Student: How does a nanobody grip a surface where acidic side chains, which are costly to take out of water, sit beside oily and aromatic ones? That is the problem on TsaE, a bacterial protein involved in making the tRNA modification threonylcarbamoyladenosine.

The target sequence is: MSEEFRLISTSPEQTREAGRLLGGLLQGPVLIFLIGEMGGGKTCFTQGIGAGISGAAEICLTSPSYTLMNFYPGRLDLYHFDLFRLHGEEDLEDIGFSEYLEEEGVVVVEWADRIDCSRRDGLLVRFDYQSETRRLLVFSASGEAGEKLLRRFCRELTAKGKSLPDLLPTRLYQEEDDTV

The starting nanobody is: QVQLVESGGGLVQAGGSLRLSCAASGRTYPIFFMGWFRQAPGKEREFVAAIPIKSGSPYYADSVKGRFTISRDNAKNTVYLQMNSLKPEDTAVYYCAAGSGIHPSPSNWDDYAYWGQGTQVTVSS

Backbone model:
């Protein structure tokens, strides 16, 4: 049972900055699953991740809802999937989706509730509307690497609290065997 | 850059068979799909078949289902098109193509970034 980390974003810019911070922390392969309604910030967060990986200016990244997957080479390769148009995991077998989840890179999957991602180590981010301009982002992790990444992300966001002033308290799960 | 080189074209009698090959080289960028298109004189380029580079199902145009088989050998970075029961209307220049993304419908030639120079297939009556 993993803890959730909650973040309120009041603009697309804050959502993108949260993604940029996460992207800058990435040091190797990771799966990141994004769920939530259209317009909730999934693509904006992914744009941030891409920019954070590069450590440079902006990254030109759009949702691959028509292309299914777009690829962005870089310091870490980014595989950006959008499952909006899919109806189930059988459609993904036709393109070898499971092999991409094993790649040496960062895999971001928008609309990941279209598949069973509960058995995969990595991060899960739920995007919920709070108001027209506010979004609640709920982060959870699976596996040792995912949990370590989430804890580091939480610490870095707390340290930048003035830049992201609506940081909600995190609930820490009971630590089992952990060096934090 | 990716270079695609087709081979295996030629002249064959109706009812015969040909096997086309497409070798990919210089892969500085990943390829996610490879496929075959063809263009007969005076006609537009049309989709023939495509296959994902990773595990997955091949795709075929209706006009070639049951007669053509696409396959791949990833160790050689090569895609093959086995063409059986050839008809005169299969006469065309066959082009190998490769895509840099994954698309729900691989039949749109606009979605392919890399193209070979083509190989002529002529099916005589």
């Amino acid at each position: 049972m993993s803890e959730e980390f909650r973040l309120i974003s009041t603009s697309p810019e804050q959502t993108r900055e949260a993604g940029r911070l996460l992207g800058g922390l990435l040091q190797g392969p990771v799966l990141i699953f994004l769920i939530g309604e259209m317009g909730g910030g999934k693509t904006c967060f992914t744009q941030g991740i891409g920019a954070g990986i590069s450590g440079a200016a902006e990254i030109c990244l759009t949702s691959p809802s028509y292309t299914l997957m777009n690829f962005y080479p870089g310091r870490l390769d980014l595989y950006h999937f959008d499952l909006f148009r899919l109806h189930g995991e059988e459609d993904l077998e036709d393109i070898g989706f499971s092999e991409y989840l094993e790649e040496e890179g960062v895999v971001v999957v928008e609309w990941a509730d279209r598949i069973d991602c509960s058995r995969r180590d990595g991060l899960l981010v739920r995007f919920d509307y709070q108001s027209e301009t506010r979004r609640l982002l709920v982060f959870s992790a699976s596996g040792e690497a995912g949990e370590k990444l989430l804890r580091r992300f939480c610490r870095e966001l707390t340290a930048k609290g003035k830049s992201l002033p609506d940081l909600l308290p995190t609930r820490l799960y009971q630590e089992e065997d952990d060096t934090v | 850059q990716v270079q695609l080189v087709e081979s295996g074209g030629g002249l064959v009698q109706a009812g015969g068979s040909l096997r086309l090959s497409c070798a990919a080289s210089g892969r500085t960028y990943p390829i996610f799909f490879m496929g075959w298109f063809r263009q007969a004189p005076g006609k537009e380029r049309e989709f023939v078949a495509a296959i994902p580079i990773k595990s997955g199902s091949p795709y075929y145009a209706d006009s070639v289902k049951g007669r053509f088989t696409i396959s791949r050998d990833n160790a050689k970075n090569t895609v093959y098109l086995q063409m059986n029961s050839l008809k005169p209307e299969d006469t065309a220049v066959y082009y190998c193509a490769a895509g840099s993304g994954i698309h729900p419908s691989p039949s749109n030639w606009d979605d392919y970034a890399y193209w070979g120079q083509g190989t002529q297939v002529t099916v005589s009556s």

Tutor: The structures here are modeled rather than measured, so read every effect on binding as a prediction. Numbering runs sequentially along each chain and follows no antibody scheme. Each mutant is built on the running best and compared with it.

Student: Take G56R, in the binder's CDR2. What does the glycine touch, and how does the swap fare?

Tutor: The starting design has no reliable placement on the target, so its contacts are unknown. The mutant ranks lower. Its placement is also uncertain, leaving no structural explanation, and G56 stays.

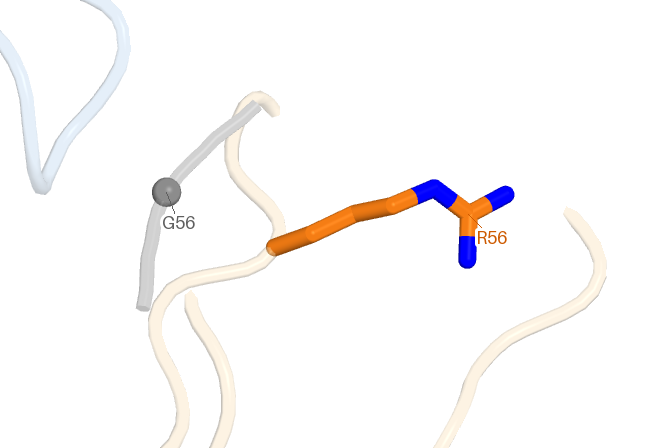
G56R with the old binder laid onto the new pose, the old residue gray and the new orange, while target residues, blue in close-ups, are too distant to appear. The close-ups each come from a single predicted structure, whose polar contacts are dashed; the discussion ignores those that don't recur across predictions.

Student: What about Y29R in CDR1, where the tyrosine's contacts are equally unknown?

Tutor: The calculation favors it, and it becomes the running best. The binder now has a credible pose, with R29 forming a salt bridge to D77 in a target loop. That charge pair plausibly helps settle its orientation.

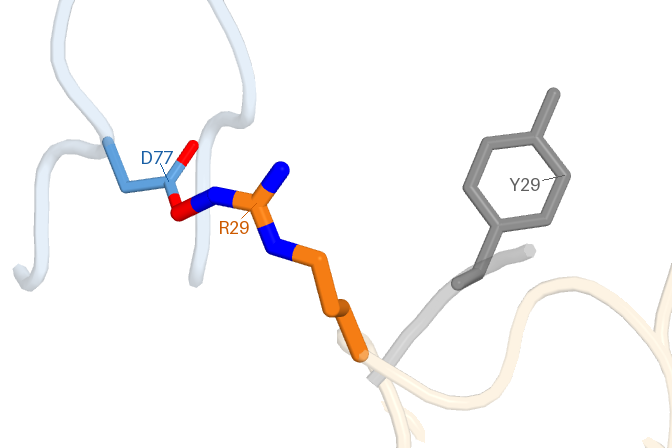
Y29R beside target D77.

Student: G101 in CDR3 only grazes target M69. What does G101A do?

Tutor: It is expected to help and is carried forward. A101 lightly brushes target T67, M69 and N70. Elsewhere, binder R29 gains packing against target F71 and D77, while binder H103 loses a backbone hydrogen bond to target T67. Alanine may restrain the loop, though the benefit could also come from those wider shifts.

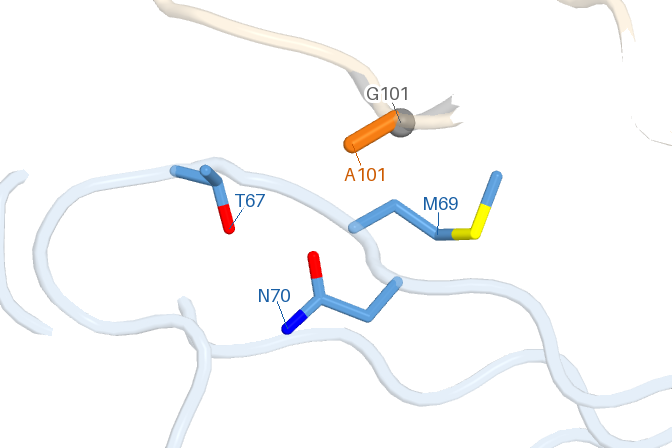
G101A with target T67, M69 and N70.

Student: F32 in CDR1 nestles among target M69, F71, Y79 and Y100. How does F32N fare?

Tutor: It ranks far lower, so F32 stays. The binder can no longer be placed reliably. A small polar amide probably cannot replace a broad ring against this patch of methionine and aromatics.

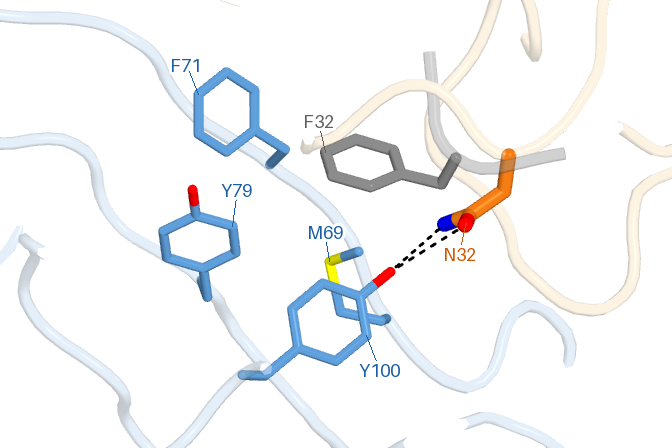
F32N with target M69, F71, Y79 and Y100.

Student: And P104L, where the CDR3 proline rests against target T67?

Tutor: This mutant ranks higher and takes over as the running best. L104 lies against target L68, R85 and D91. Leucine's longer reach likely lets it cover another leucine and the carbon portions of the charged side chains.

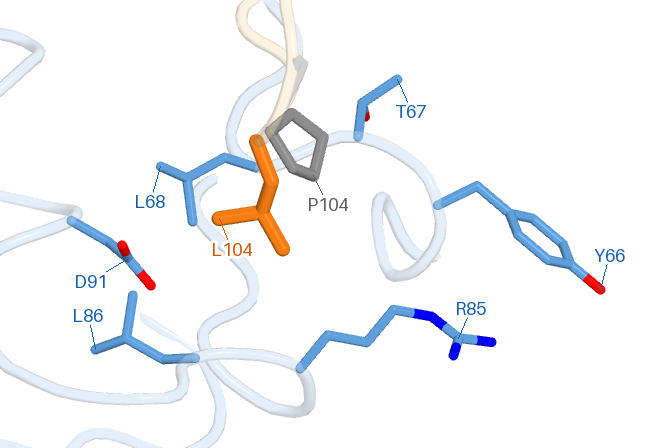
P104L with target Y66, T67, L68, R85, L86 and D91.

Student: I53 in CDR2 makes glancing contact with target Y100. What happens with I53F?

Tutor: The swap is expected to hurt, and I53 is kept. F53 finds no lasting contact with the target. Two nearby aromatics need suitable geometry to stack, which this position may not offer.

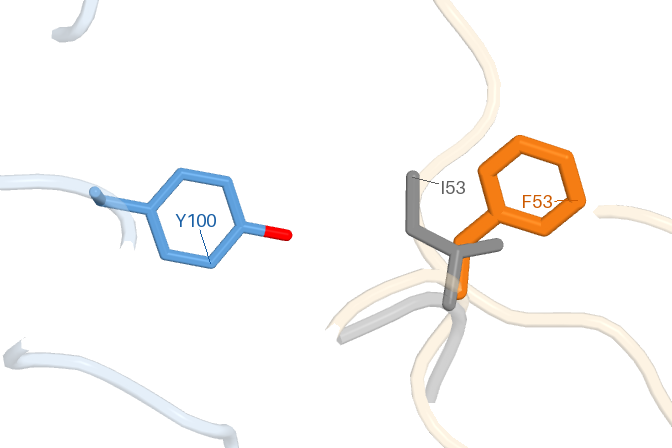
I53F with target Y100.

Student: Suppose F32M and K54L come together. F32 sits in its aromatic patch, while K54 in CDR2 lies along target E99, Y100 and E103, with a salt bridge to E103.

Tutor: The pair is strongly disfavored by the calculation and is dropped. No dependable pose remains. Losing the ring could weaken packing, and leucine cannot pair with a carboxylate, but the two effects cannot be separated here.

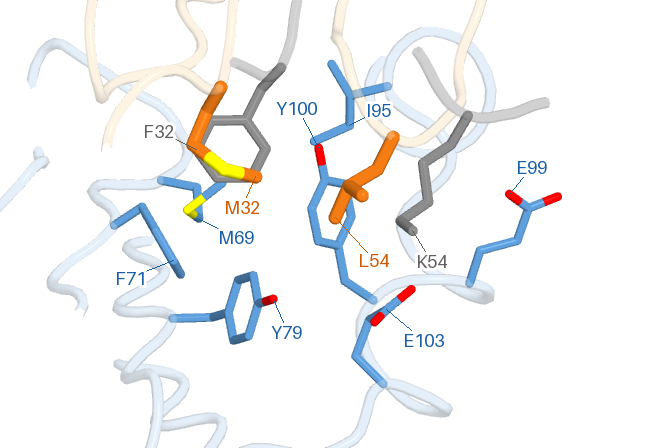
F32M and K54L with target M69, F71, Y79, E99, Y100 and E103.

Student: What of P52H with S55R, both in CDR2? P52 rests on target I95. S55 shares a backbone hydrogen bond with target G96 and bonds to target E99 through both backbone and side chain.

Tutor: That mutant ranks far lower, and neither swap is kept. Its position on the target becomes uncertain. Larger side chains may crowd a closely fitted turn, even with acids nearby to attract arginine, though either swap could be responsible.

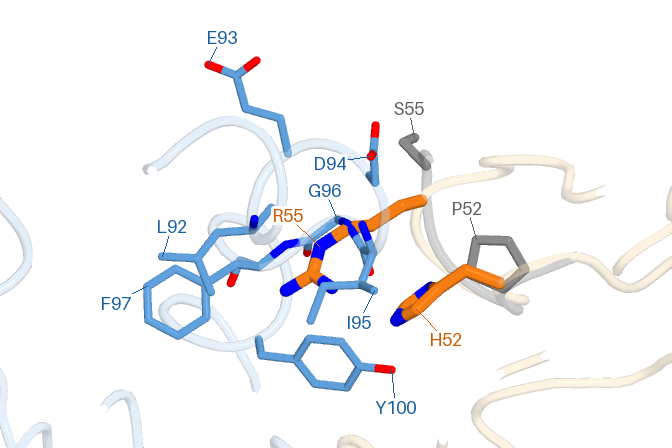
P52H and S55R, laid onto the earlier design's pose, with target residues including D94, I95, G96 and Y100.

Student: Binder R29 leans on target F71 and D77 and forms that salt bridge. How does R29G compare?

Tutor: It ranks lower, so arginine remains. G29 only skims F71 and has no bridge to D77, suggesting that the side chain's reach and charge matter.

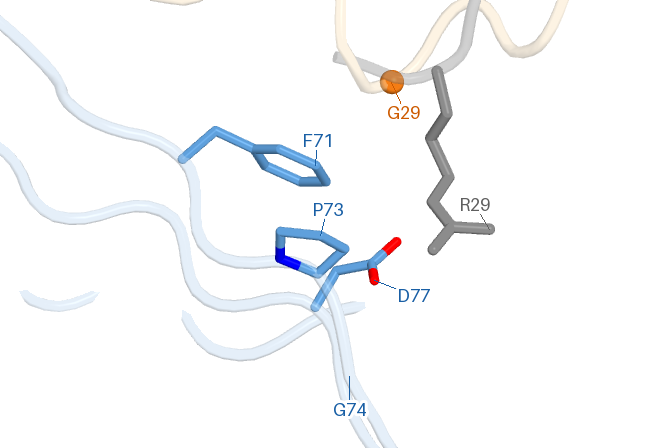
R29G with target F71, P73, G74 and D77.

Student: And R29K, starting from those same contacts?

Tutor: The ranking is about level, and the running best keeps R29. K29 also lies against target F71 and pairs with D77. Given the tyrosine and glycine results, the useful feature seems to be a positive charge on a long side chain.

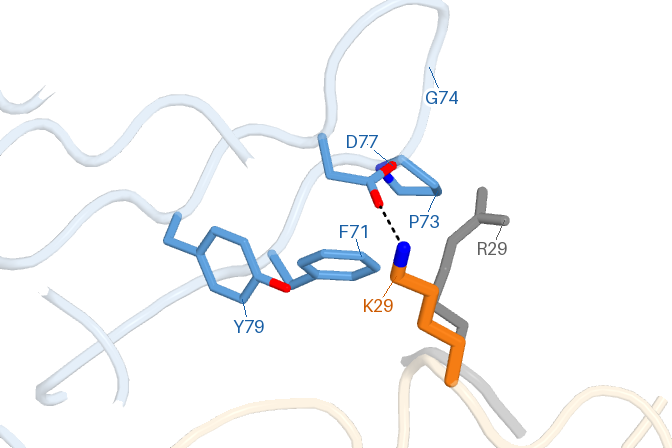
R29K with target F71, P73, G74, D77 and Y79.

Student: P30 in CDR1 sits against target F71, which S100 in CDR3 just brushes. What do P30V and S100T do together?

Tutor: They are favored by the calculation, and both join the running best. V30 still sits against F71, and T100 still just brushes it. The contacts do not explain the gain, and neither swap can take the credit alone.

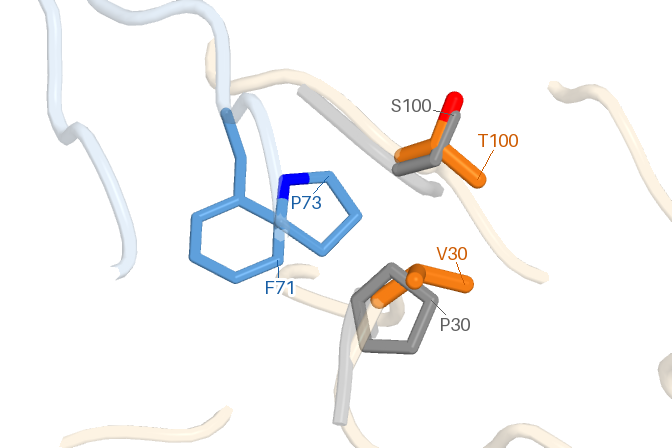
P30V and S100T with target F71 and P73.

Student: Consider S57T with D111N. S57 in CDR2 contacts target D94, with backbone and side-chain hydrogen bonds, while D111 in CDR3 has no regular partner on the target.

Tutor: The combination is expected to hurt and is set aside. T57 preserves the D94 interactions, and N111 remains without a partner. Nothing in those contacts reveals the cause or which swap is responsible.

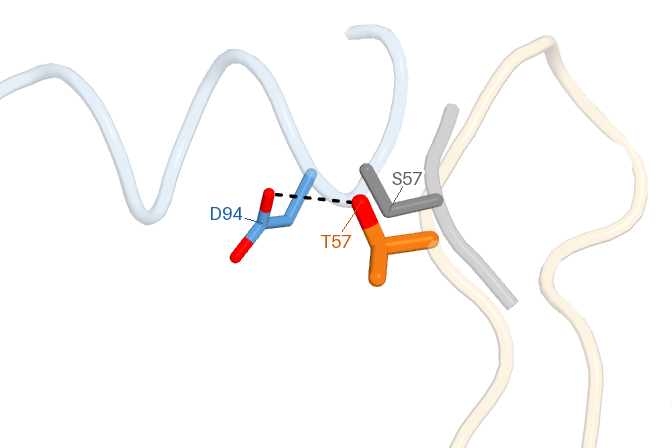
S57T beside target D94.

Student: What about S55A alone, given the serine's hydrogen bonds to target G96 and E99?

Tutor: The calculation disfavors it, so S55 stays. A55 keeps the backbone bond to E99 but loses both the side-chain bond and the backbone pairing with G96. The hydroxyl probably helps position the turn as well as engaging the carboxylate.

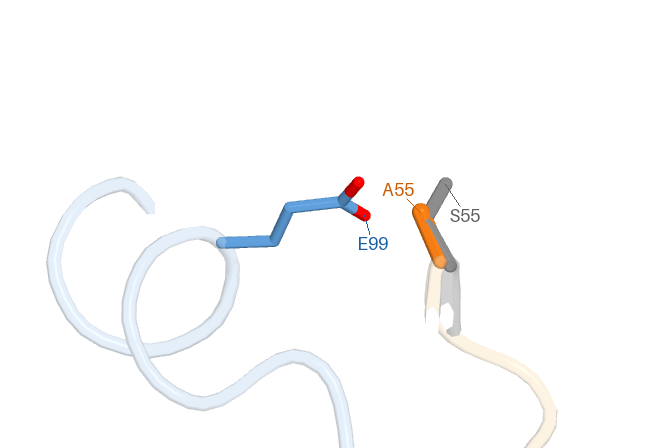
S55A beside target E99.

Student: S105 in CDR3 makes no persistent contact with the target. Does S105M change anything?

Tutor: The prediction is essentially unchanged, and serine is retained. M105 makes no persistent contact either, so its added hydrophobic surface presumably has nothing to cover.

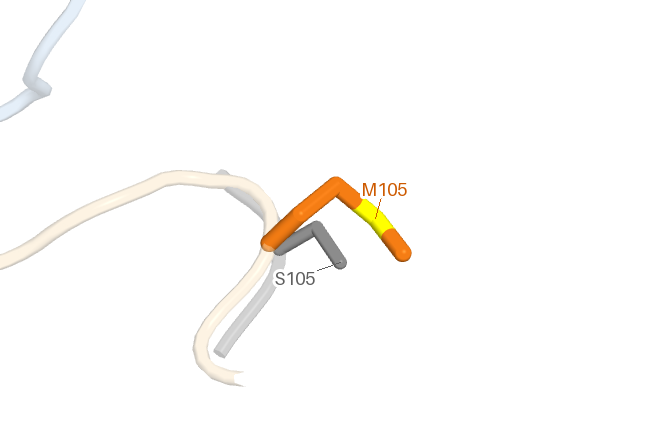
S105M, with no target residue near enough to be drawn.

Student: How about F32H with P52L? The phenylalanine meets target M69, F71, Y79 and Y100, and the proline meets target I95.

Tutor: This mutant ranks lower and is not kept. H32 contacts M69, F71 and Y100 and hydrogen bonds to Y100, while L52 still meets I95. Binder F33 loses its packing on I95, and binder S55 loses its backbone bonds to target G96 and E99. Binder S55 and S57 gain bonds to the target's D94 backbone, and binder A101 settles against target N70, but apparently these do not compensate.

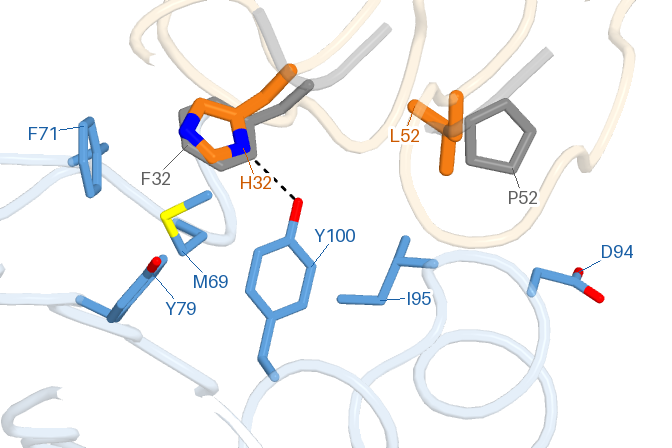
F32H and P52L with target M69, F71, Y79, D94, I95 and Y100.

Student: And F32H by itself, in that same aromatic patch?

Tutor: It ranks about even, so F32 remains. H32 keeps all of phenylalanine's partners and adds a hydrogen bond to target Y100. Binder H103 gains a hydrogen bond to target T67, while binder L104 loses its packing on target D91. Since asparagine ranks far lower here, a flat ring seems to be what matters. The comparison also points to P52L as the likely liability in the previous pair, at least alongside histidine.

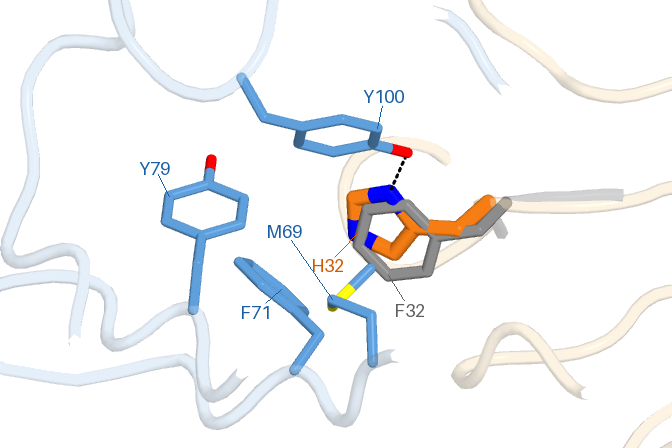
F32H with target M69, F71, Y79 and Y100.

Student: Binder G56 lightly skirts target E93, D94, I95 and G96. What does G56P do?

Tutor: It is disfavored by the calculation, and glycine stays. P56 has no stable target contact. Neighboring S55 loses its bonds to target G96 and E99, instead bonding to the D94 backbone and resting on I95. With arginine also ranking lower here, this turn may need glycine's small size or backbone freedom.

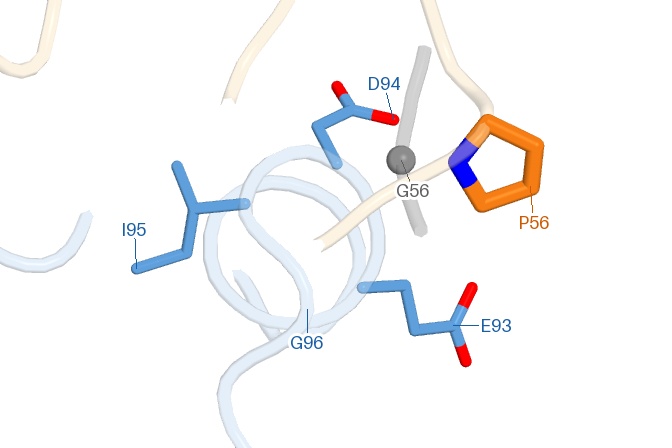
G56P with target E93, D94, I95 and G96.

Student: Which design comes out best overall?

Tutor: The one carrying Y29R, P30V, S100T, G101A and P104L. It ranks far higher than the start, with moderate confidence in its predicted interface.

Its sequence is: QVQLVESGGGLVQAGGSLRLSCAASGRTRVIFFMGWFRQAPGKEREFVAAIPIKSGSPYYADSVKGRFTISRDNAKNTVYLQMNSLKPEDTAVYYCAAGTAIHLSPSNWDDYAYWGQGTQVTVSS

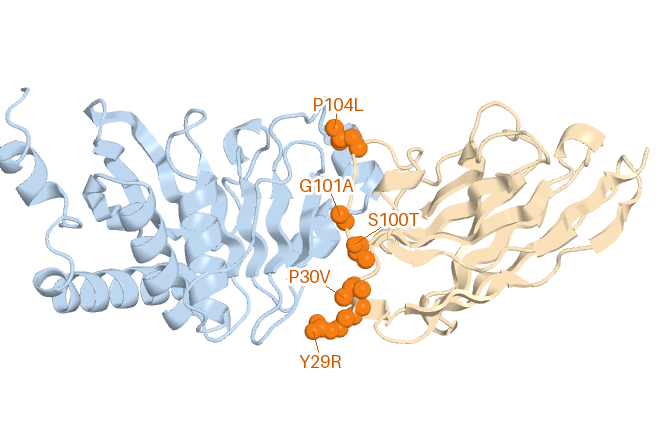
The whole final complex, with the target pale blue, the binder pale orange and side chains that differ from the start as orange spheres.

Student: So what does this target want from a binder?

Tutor: The predictions favor covering its hydrophobic patch while pairing with the surrounding acids. In CDR1, that means a ring at 32, phenylalanine or histidine, against target M69, F71, Y79 and Y100, and arginine or lysine at 29 for target D77. Binder V30 and F33 add packing on target F71 and I95, respectively.

In CDR3, they favor alanine at 101 and leucine at 104, the latter reaching target L68, R85 and D91. Binder I102 pairs its backbone with the target strand at L68 and M69 and also contacts target I95 and Y100, while binder H103 rests on target T67, although no swap tests either position.

In CDR2, they favor a compact turn: P52 against target I95, S55 bonding to target G96 and E99, glycine at 56, and S57 bonding to target D94. Binder K54 supplies a modeled salt bridge to target E103, though its contribution is never isolated. The predictions argue against removing the ring at 32, the charge at 29 or the hydroxyl at 55, and against making the CDR2 turn bulkier or stiffer.